# Side-chain edits at the interface between an antibody Fv and AcpK

The target was the polyketide biosynthesis acyl carrier protein AcpK of Bacillus subtilis: MDKQRIFEVLITNICEVLPELDGHRFEPEDQLVELGADSVDRAEIITMVLEDLSLKIPRIELSGVKNIGELAEVLYDKVQSA

The starting design was an antibody Fv with a heavy and a light chain: VH: QVQLQESGPGLVKPSETLSLTCTVSGSPLSLLRIHWVRQPPGKGLEGLGVITTRGRTYYNSALMSRVTISKDNSKSQVSLKMSSLTAADTAVYYCARYFPLYGLGVWGQGTTVTVSS VL: DIQMTQSPSSLSASLGDRVTISCSASQGISDNLNWYQQKPDGTVKLLIYYASELHSGVPSRFSGSGSGTDYTLTISSLQPEDIATYYCQQARKYSITFGGGTKLEIK

Computed backbone of the complex, before any changes:
Amino acid sequence: MDKQRIFEVLITNICEVLPELDGHRFEPEDQLVELGADSVDRAEIITMVLEDLSLKIPRIELSGVKNIGELAEVLYDKVQSA
Amino acid sequence: QVQLQESGPGLVKPSETLSLTCTVSGSPLSLLRIHWVRQPPGKGLEGLGVITTRGRTYYNSALMSRVTISKDNSKSQVSLKMSSLTAADTAVYYCARYFPLYGLGVWGQGTTVTVSS
Amino acid sequence: DIQMTQSPSSLSASLGDRVTISCSASQGISDNLNWYQQKPDGTVKLLIYYASELHSGVPSRFSGSGSGTDYTLTISSLQPEDIATYYCQQARKYSITFGGGTKLEIK
């Protein structure tokens, strides 16, 4: 699964949790907080993404990221290591 | 690669219910957003509705009272049901995969449905 | 639902001509506008997404432009294989809608 596909899985789950974002042009610099995701939304998005990628990692391993591009990079690295 | 194949009856009588199946291969259906689109003879494309990766559905407002989309991830199948058929429902019916960034990038071959007495 | 108005409904042009097709939405769609080509055999292919982005494998003679409610597909030099019907489609809402189509013929 390549980086573009990981990013697509990420934005798909963002739109499942926040349907008002369908049609938003997602950029790697976008931040979930600024897109309107509260802490419950962010946890839900991460849980769904990890499930879709079949990743069994603690959410703390994703806690340093600043934006959805960095999140996708970390997820990509974890998928390659699995 | 993802492939989509529509199947169902070619001929259906007025007032009956149409039942079509889209069979998906090359990816788990749970990761795909699938649309149904139709095209009456000599006319344009008309979106019927969508089922999201998580099973939410959204329908064309003109048709929503008659259309139901569902899926079975374990069988990799998406279903379209349309009730109260008339001759105006004669069309080629497509299923297509929607890519979040760039739209309907993968289409099935289409299946022709004729509604006639 | 967002209404999409496409013009012209049909168009006849010579090989090598520059062809333009217009699409108008009933409300702003924030560049969520895609263009499709349907060949005479019924095959549908994505050409342009997000108003102006060229899909992989699409010849560079195709381009898209516009913003807000008004969008345009351009073929810079018409080729024989471009005989098709072209559709715009809004992706601003999950309930996607298409323009009425533009049938392109070679004179």

The site comprised a helical face of the target bearing Arg5, Ile11, Thr12, Asn13 and Glu16, a second helical stretch bearing Met48 and Asp52, and a loop containing Asp22, Gly23 and Arg25. Binder residues are marked heavy or light and numbered sequentially along each chain, without an antibody numbering scheme. All structures and effects on binding were computed, and none was measured.

## Heavy CDR2, light CDR3 and the acidic surface

The first trial combined heavy Arg33Asn, Thr53Tyr and Arg54Tyr. Heavy Arg33 had formed a salt bridge with target Asp22, and heavy Thr53 had contacted target Thr12 and Glu16. Heavy Arg54 had reached target Asn13, Glu16 and Met48 while pairing with Glu51 and Asp52. Predicted affinity fell sharply, and the variant could not be placed reliably. Removing positive charge from beside so many carboxylates was a likely cause, although the bulky tyrosines may have contributed.

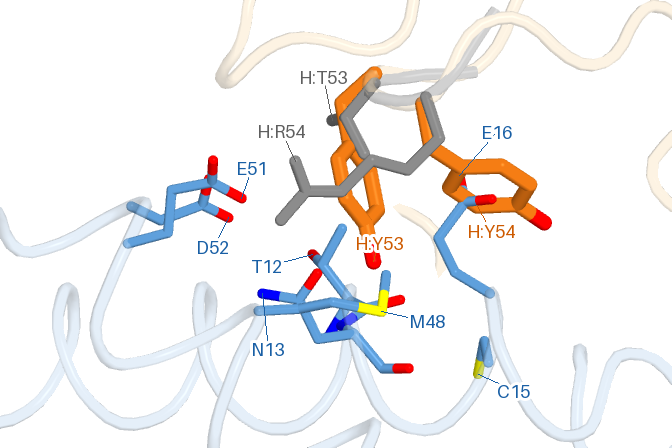
Heavy Arg54Tyr and Thr53Tyr laid onto the earlier pose, with old side chains gray, new ones orange, and target residues, including Glu16, Glu51 and Asp52, blue. These views use one predicted model apiece and draw its polar contacts as dashes; only those that persist from model to model count as bonds in the text.

The second trial made heavy Arg56Asn with light Ser30Asp and Tyr94Arg. Heavy Arg56 had hydrogen-bonded to the backbone of target Glu16, light Tyr94 had lain against target Asp22, and light Ser30 had no lasting contact. The variant was a better predicted binder and became the best design so far. Light Arg94 formed a salt bridge with target Asp22 and a hydrogen bond to the Cys15 backbone, heavy Asn56 bonded to target Glu16, and light Asp30 stayed free. The new charge pair plausibly helped offset hydrogen bonds lost from heavy Thr53 and Arg54 to target Glu16.

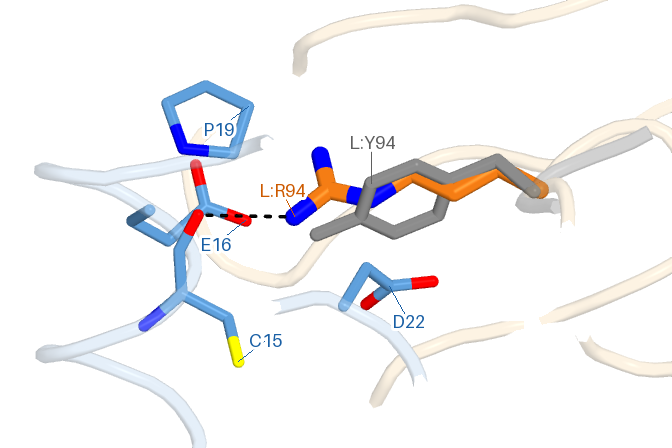
Light Tyr94Arg beside target Cys15, Glu16, Pro19 and Asp22.

Heavy Thr52Arg and Leu101Pro were next tried with light Ile96Phe. Heavy Thr52 had hydrogen-bonded to target Glu16 and heavy Leu101 had rested on target Ile11, whereas light Ile96 had no regular partner. Computed binding went down steeply, leaving no dependable model of the complex. Arginine may have been too long for a position already close to the glutamate, but the other edits could equally have been responsible.

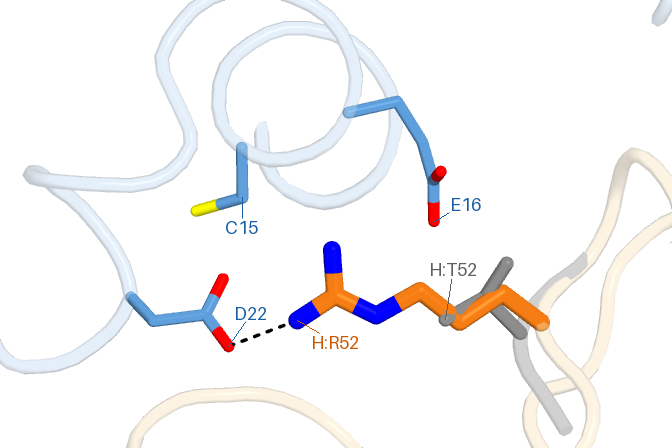
Heavy Thr52Arg near target Cys15, Glu16 and Asp22.

## Heavy CDR3 and the neighbouring loops

The fourth trial introduced heavy Phe99Glu, Pro100Ile and Leu101Pro. Heavy Phe99 had grazed target Glu8, heavy Pro100 had brushed target Glu8, Ile11 and Thr12, and heavy Leu101 had packed against target Ile11. Predicted affinity was essentially unchanged, so the edits were not kept. Heavy Ile100 settled against target Ile11 and Cys15, but heavy Pro101 scarcely reached that isoleucine, and heavy Glu99 sat near the like charge of target Glu8. Gains and losses may have cancelled.

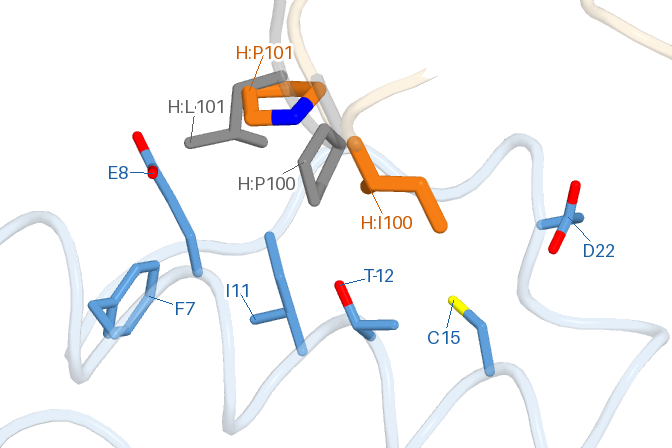
Heavy Pro100Ile and Leu101Pro with target Phe7, Ile11 and Cys15.

In the fifth trial, heavy Thr52His accompanied light Asn32Leu and Arg92Gly. The old residues had hydrogen-bonded, respectively, to target Glu16 and the backbones of target Gly23 and Asp22. The variant came out far behind in the prediction. Heavy His52 kept its bond to the glutamate, but the pose shifted, bringing light Leu32 onto target Thr47 and breaking the polar links of heavy Arg54 to target Asn13, Met48 and Asp52. Neither leucine nor glycine offers a side-chain hydrogen bond, so the light chain may have lost its hold on the target loop.

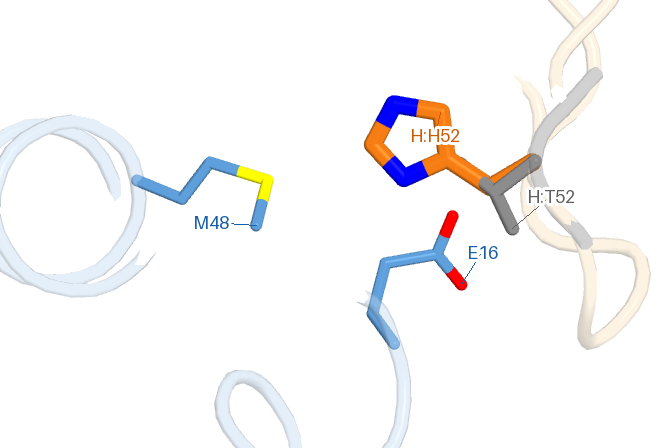
Heavy Thr52His with target Glu16 and Met48, the old binder laid onto the new pose.

The sixth trial joined heavy Pro100Ile and Leu101Pro, both at positions facing target Ile11, to light Lys93Arg, at a position without steady contact. This combination was a much poorer predicted binder and had no trustworthy pose. The same heavy-chain pair had been tolerated in the fourth trial, and the contacts did not explain the difference.

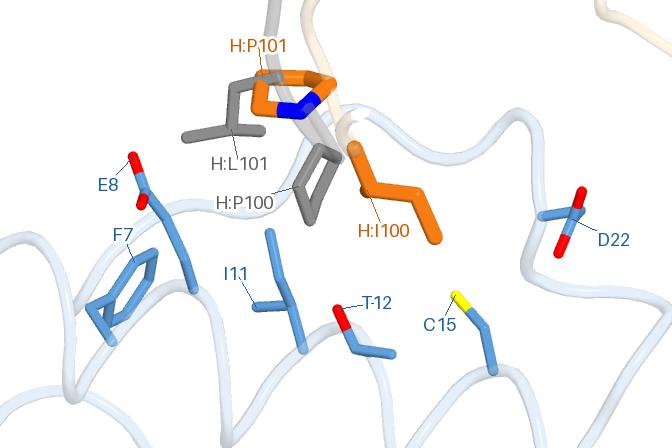
Heavy Pro100Ile and Leu101Pro near target Glu8, Ile11, Thr12 and Cys15.

Heavy Leu101Ile and light Asn32Gln followed. The leucine had lain on target Ile11, and the asparagine had fitted against target Gly23 and bonded to its backbone. Predicted affinity dropped heavily, and the binding mode became uncertain. Both edits preserved chemical character, which suggested that shape mattered at one or both positions: isoleucine branches closer to the backbone, and glutamine carries its amide one carbon farther out.

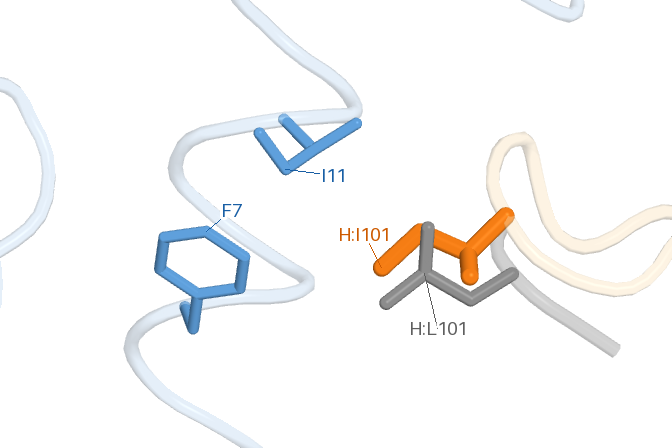
Heavy Leu101Ile beside target Phe7 and Ile11.

## The target loop and the amino-terminal edge

The eighth trial paired heavy Tyr102Asn with light Glu53Tyr. Heavy Tyr102 had hydrogen-bonded to target Gln4, and light Glu53 had formed a salt bridge with target Arg25. The variant was far inferior by the score, with no reliable placement. Tyrosine cannot supply the charge that complemented the arginine, which was one plausible cause, though the shorter heavy-chain residue may also have mattered.

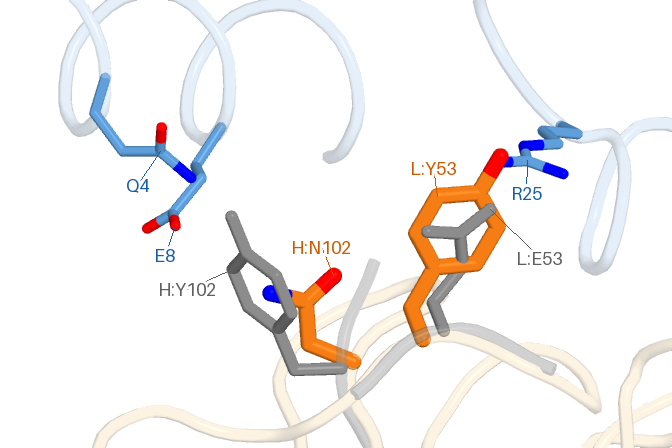
Light Glu53Tyr and heavy Tyr102Asn laid onto the earlier pose, with target Gln4, Glu8 and Arg25.

Heavy Arg33Lys was then combined with light Ala91Leu and Arg94Tyr. Both arginines had paired with target Asp22, while light Ala91 had just reached target Gly23. Computed binding went down by a wide margin, and no convincing complex emerged. Light Tyr94 had been compatible with the starting pose, so its return seemed an incomplete explanation. Weaker charge pairing by lysine or crowding by leucine may have added to the loss.

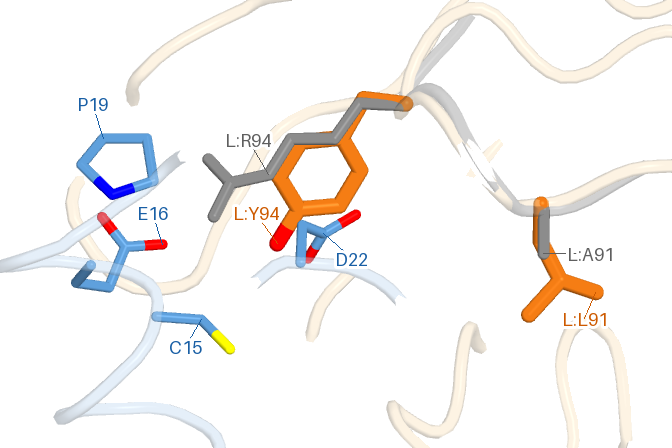
Light Arg94Tyr and Ala91Leu laid onto the earlier pose, with target Cys15, Glu16, Pro19 and Asp22.

The tenth trial comprised heavy Ser27Asp and Phe99Ile and light Arg94Val. Heavy Ser27 and Phe99 had only skimmed target Arg5 and Glu8, respectively, whereas light Arg94 had engaged target Cys15 and Asp22. The variant came out ahead in the prediction, and all three edits were carried forward. Heavy Asp27 gained a salt bridge with target Arg5, heavy Ile99 remained marginal, and heavy Leu101 picked up target Phe26. Light Val94 retained only packing against target Asp22. The new salt bridge probably helped compensate, but its contribution was not isolated.

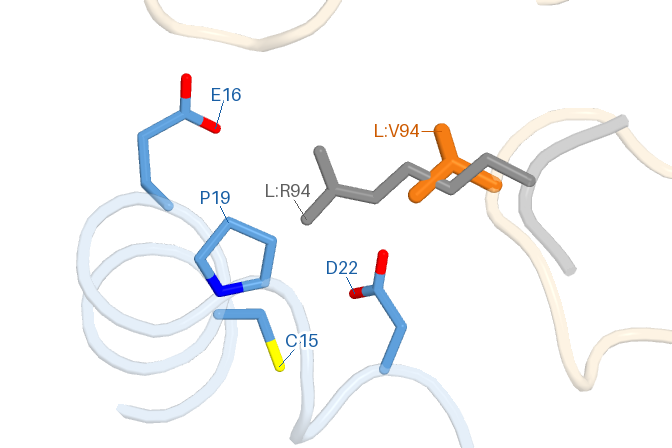
Light Arg94Val beside target Cys15, Glu16, Pro19 and Asp22.

Light Ala91Asn was tested alone, at a position in glancing contact with target Gly23. Computed binding stayed about level, and alanine was retained. The asparagine lightly touched target Asp22 and Gly23 without forming a hydrogen bond, so its amide apparently added little.

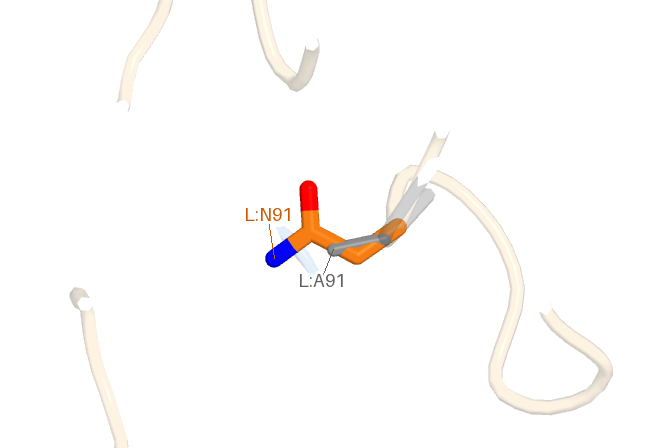
Light Ala91Asn, with no target residue close enough to be drawn.

The twelfth trial made the single edit light Val94Arg, where valine had rested against target Asp22. Predicted affinity rose, and this became the best design so far. The arginine kept that packing, bonded to the backbone of target Cys15 and formed salt bridges with target Glu16 and Asp22. Here the gain could be assigned to one residue, probably because its long, cationic side chain reached acceptors that valine could not engage.

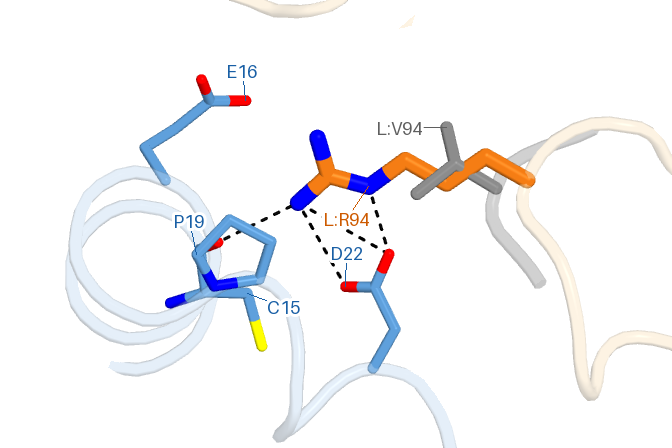
Light Val94Arg with target Cys15, Glu16, Pro19 and Asp22.

## The heavy chain along the target helices

Heavy Thr53Arg and Tyr102Arg replaced a threonine packed against target Thr12 and a tyrosine that by then only brushed target Gln4. The result was a far poorer predicted binder whose position could not be established. Added positive charge was thus not always favorable on this acidic target, perhaps because an arginine also needs room and a well-placed partner.

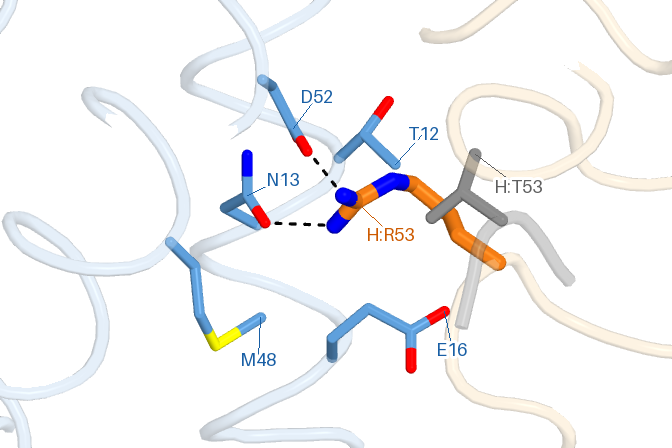
Heavy Thr53Arg near target Thr12, Asn13, Glu16, Met48 and Asp52.

The fourteenth trial coupled heavy Tyr102Arg, near target Gln4, with heavy Leu31Ile, where leucine had lain against target Asp52. The variant was markedly inferior by the score. Both new residues kept the old contacts, while light Arg94 lost its salt bridge to target Glu16 and heavy Arg33 regained a lapsed one to target Asp22. These changes did not account for so large a drop. Heavy Arg102 was shared with the preceding trial, making it a suspect, though it was never tested alone.

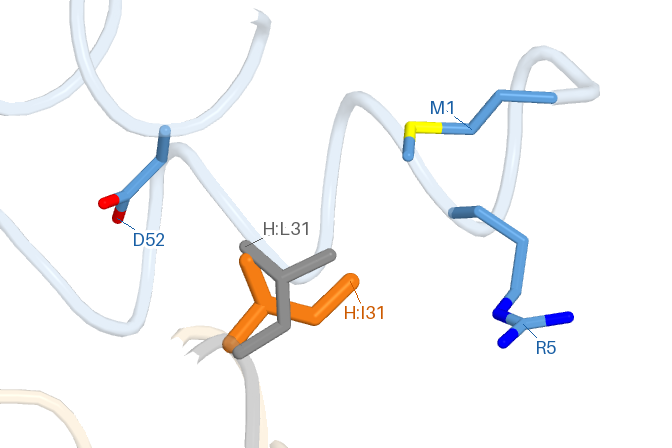
Heavy Leu31Ile with target Met1, Arg5 and Asp52.

Heavy Ile99Phe and Pro100Ile were made together in the fifteenth trial. The old isoleucine had grazed target Glu8, and the proline had packed against it. Computed binding went up, and both edits entered the best design so far. Heavy Phe99 remained peripheral, whereas heavy Ile100 covered target Ile11 and Cys15. Light Arg94 gained packing with target Pro19 and heavy Arg33 paired with target Asp22, although salt bridges to target Glu16 and Glu51 were lost. Fuller burial of the hydrophobic patch was the likely benefit. Unlike the earlier variants with heavy Ile100, this one kept heavy Leu101 beside it.

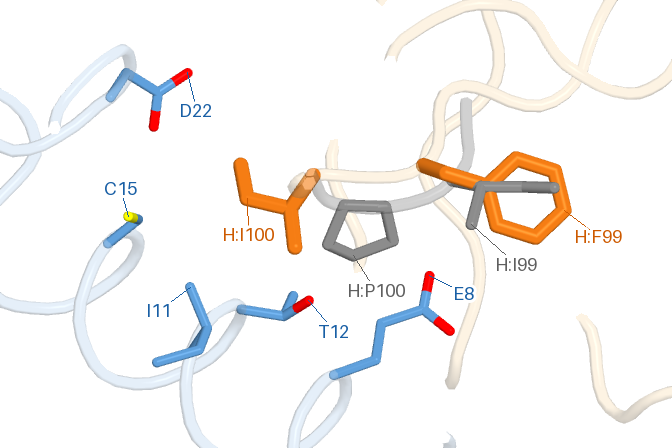
Heavy Pro100Ile and Ile99Phe with target Glu8, Ile11, Thr12 and Cys15.

The sixteenth trial introduced heavy Arg54Pro and Phe99Asn. The arginine had spanned target Asn13, Glu16, Met48 and Asp52, while the phenylalanine had barely reached target Glu8. Predicted affinity fell greatly, and the edits were discarded. The Fv adopted a different pose, with heavy Pro54 touching only target Glu16 and heavy Asn99 bonding to the backbone of target Asp52. As in the first trial, the outcome was consistent with heavy Arg54 acting as an anchor.

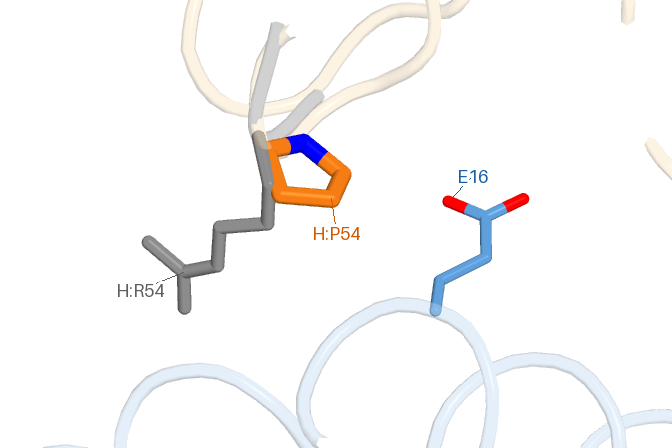
Heavy Arg54Pro with target Glu16, the old binder laid onto the new pose.

## The interface as a whole

The best design overall came from the fifteenth trial: VH: QVQLQESGPGLVKPSETLSLTCTVSGDPLSLLRIHWVRQPPGKGLEGLGVITTRGNTYYNSALMSRVTISKDNSKSQVSLKMSSLTAADTAVYYCARYFILYGLGVWGQGTTVTVSS VL: DIQMTQSPSSLSASLGDRVTISCSASQGIDDNLNWYQQKPDGTVKLLIYYASELHSGVPSRFSGSGSGTDYTLTISSLQPEDIATYYCQQARKRSITFGGGTKLEIK

It differed from the start by heavy Ser27Asp, Arg56Asn and Pro100Ile and by light Ser30Asp and Tyr94Arg. It was a far better predicted binder than the starting Fv, and its interface was modelled with confidence.

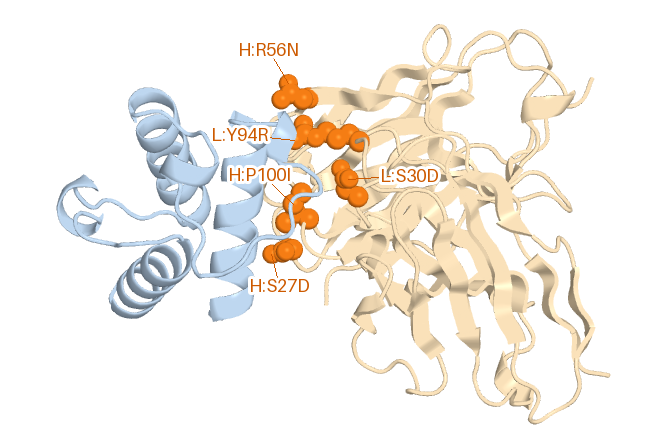
The final complex, with the target pale blue, the binder pale orange and the side chains that differ from the start as orange spheres.

The predictions favored a hydrophobic centre surrounded by matched charges. At the centre, aliphatic side chains at heavy 100 and 101 covered target Phe7, Ile11 and Cys15. Arginines at heavy 33 and light 94 met target Asp22, and another at heavy 54 met target Asp52, while acidic residues at heavy 27 and light 53 complemented target Arg5 and Arg25. Short polar side chains supplied hydrogen bonds, from heavy 52 and 56 to target Glu16 and from light 32 to the backbone of target Gly23. Of these preferences, only arginine at light 94 was supported by an isolated edit.

The predictions disfavored combinations that removed heavy Arg33, heavy Arg54 or light Glu53, reshaped light Asn32, or placed arginine at heavy 52, 53 or 102. No variant that replaced heavy Leu101 came out ahead. Even conservative substitutions in this interface called for attention to length and branching as well as charge.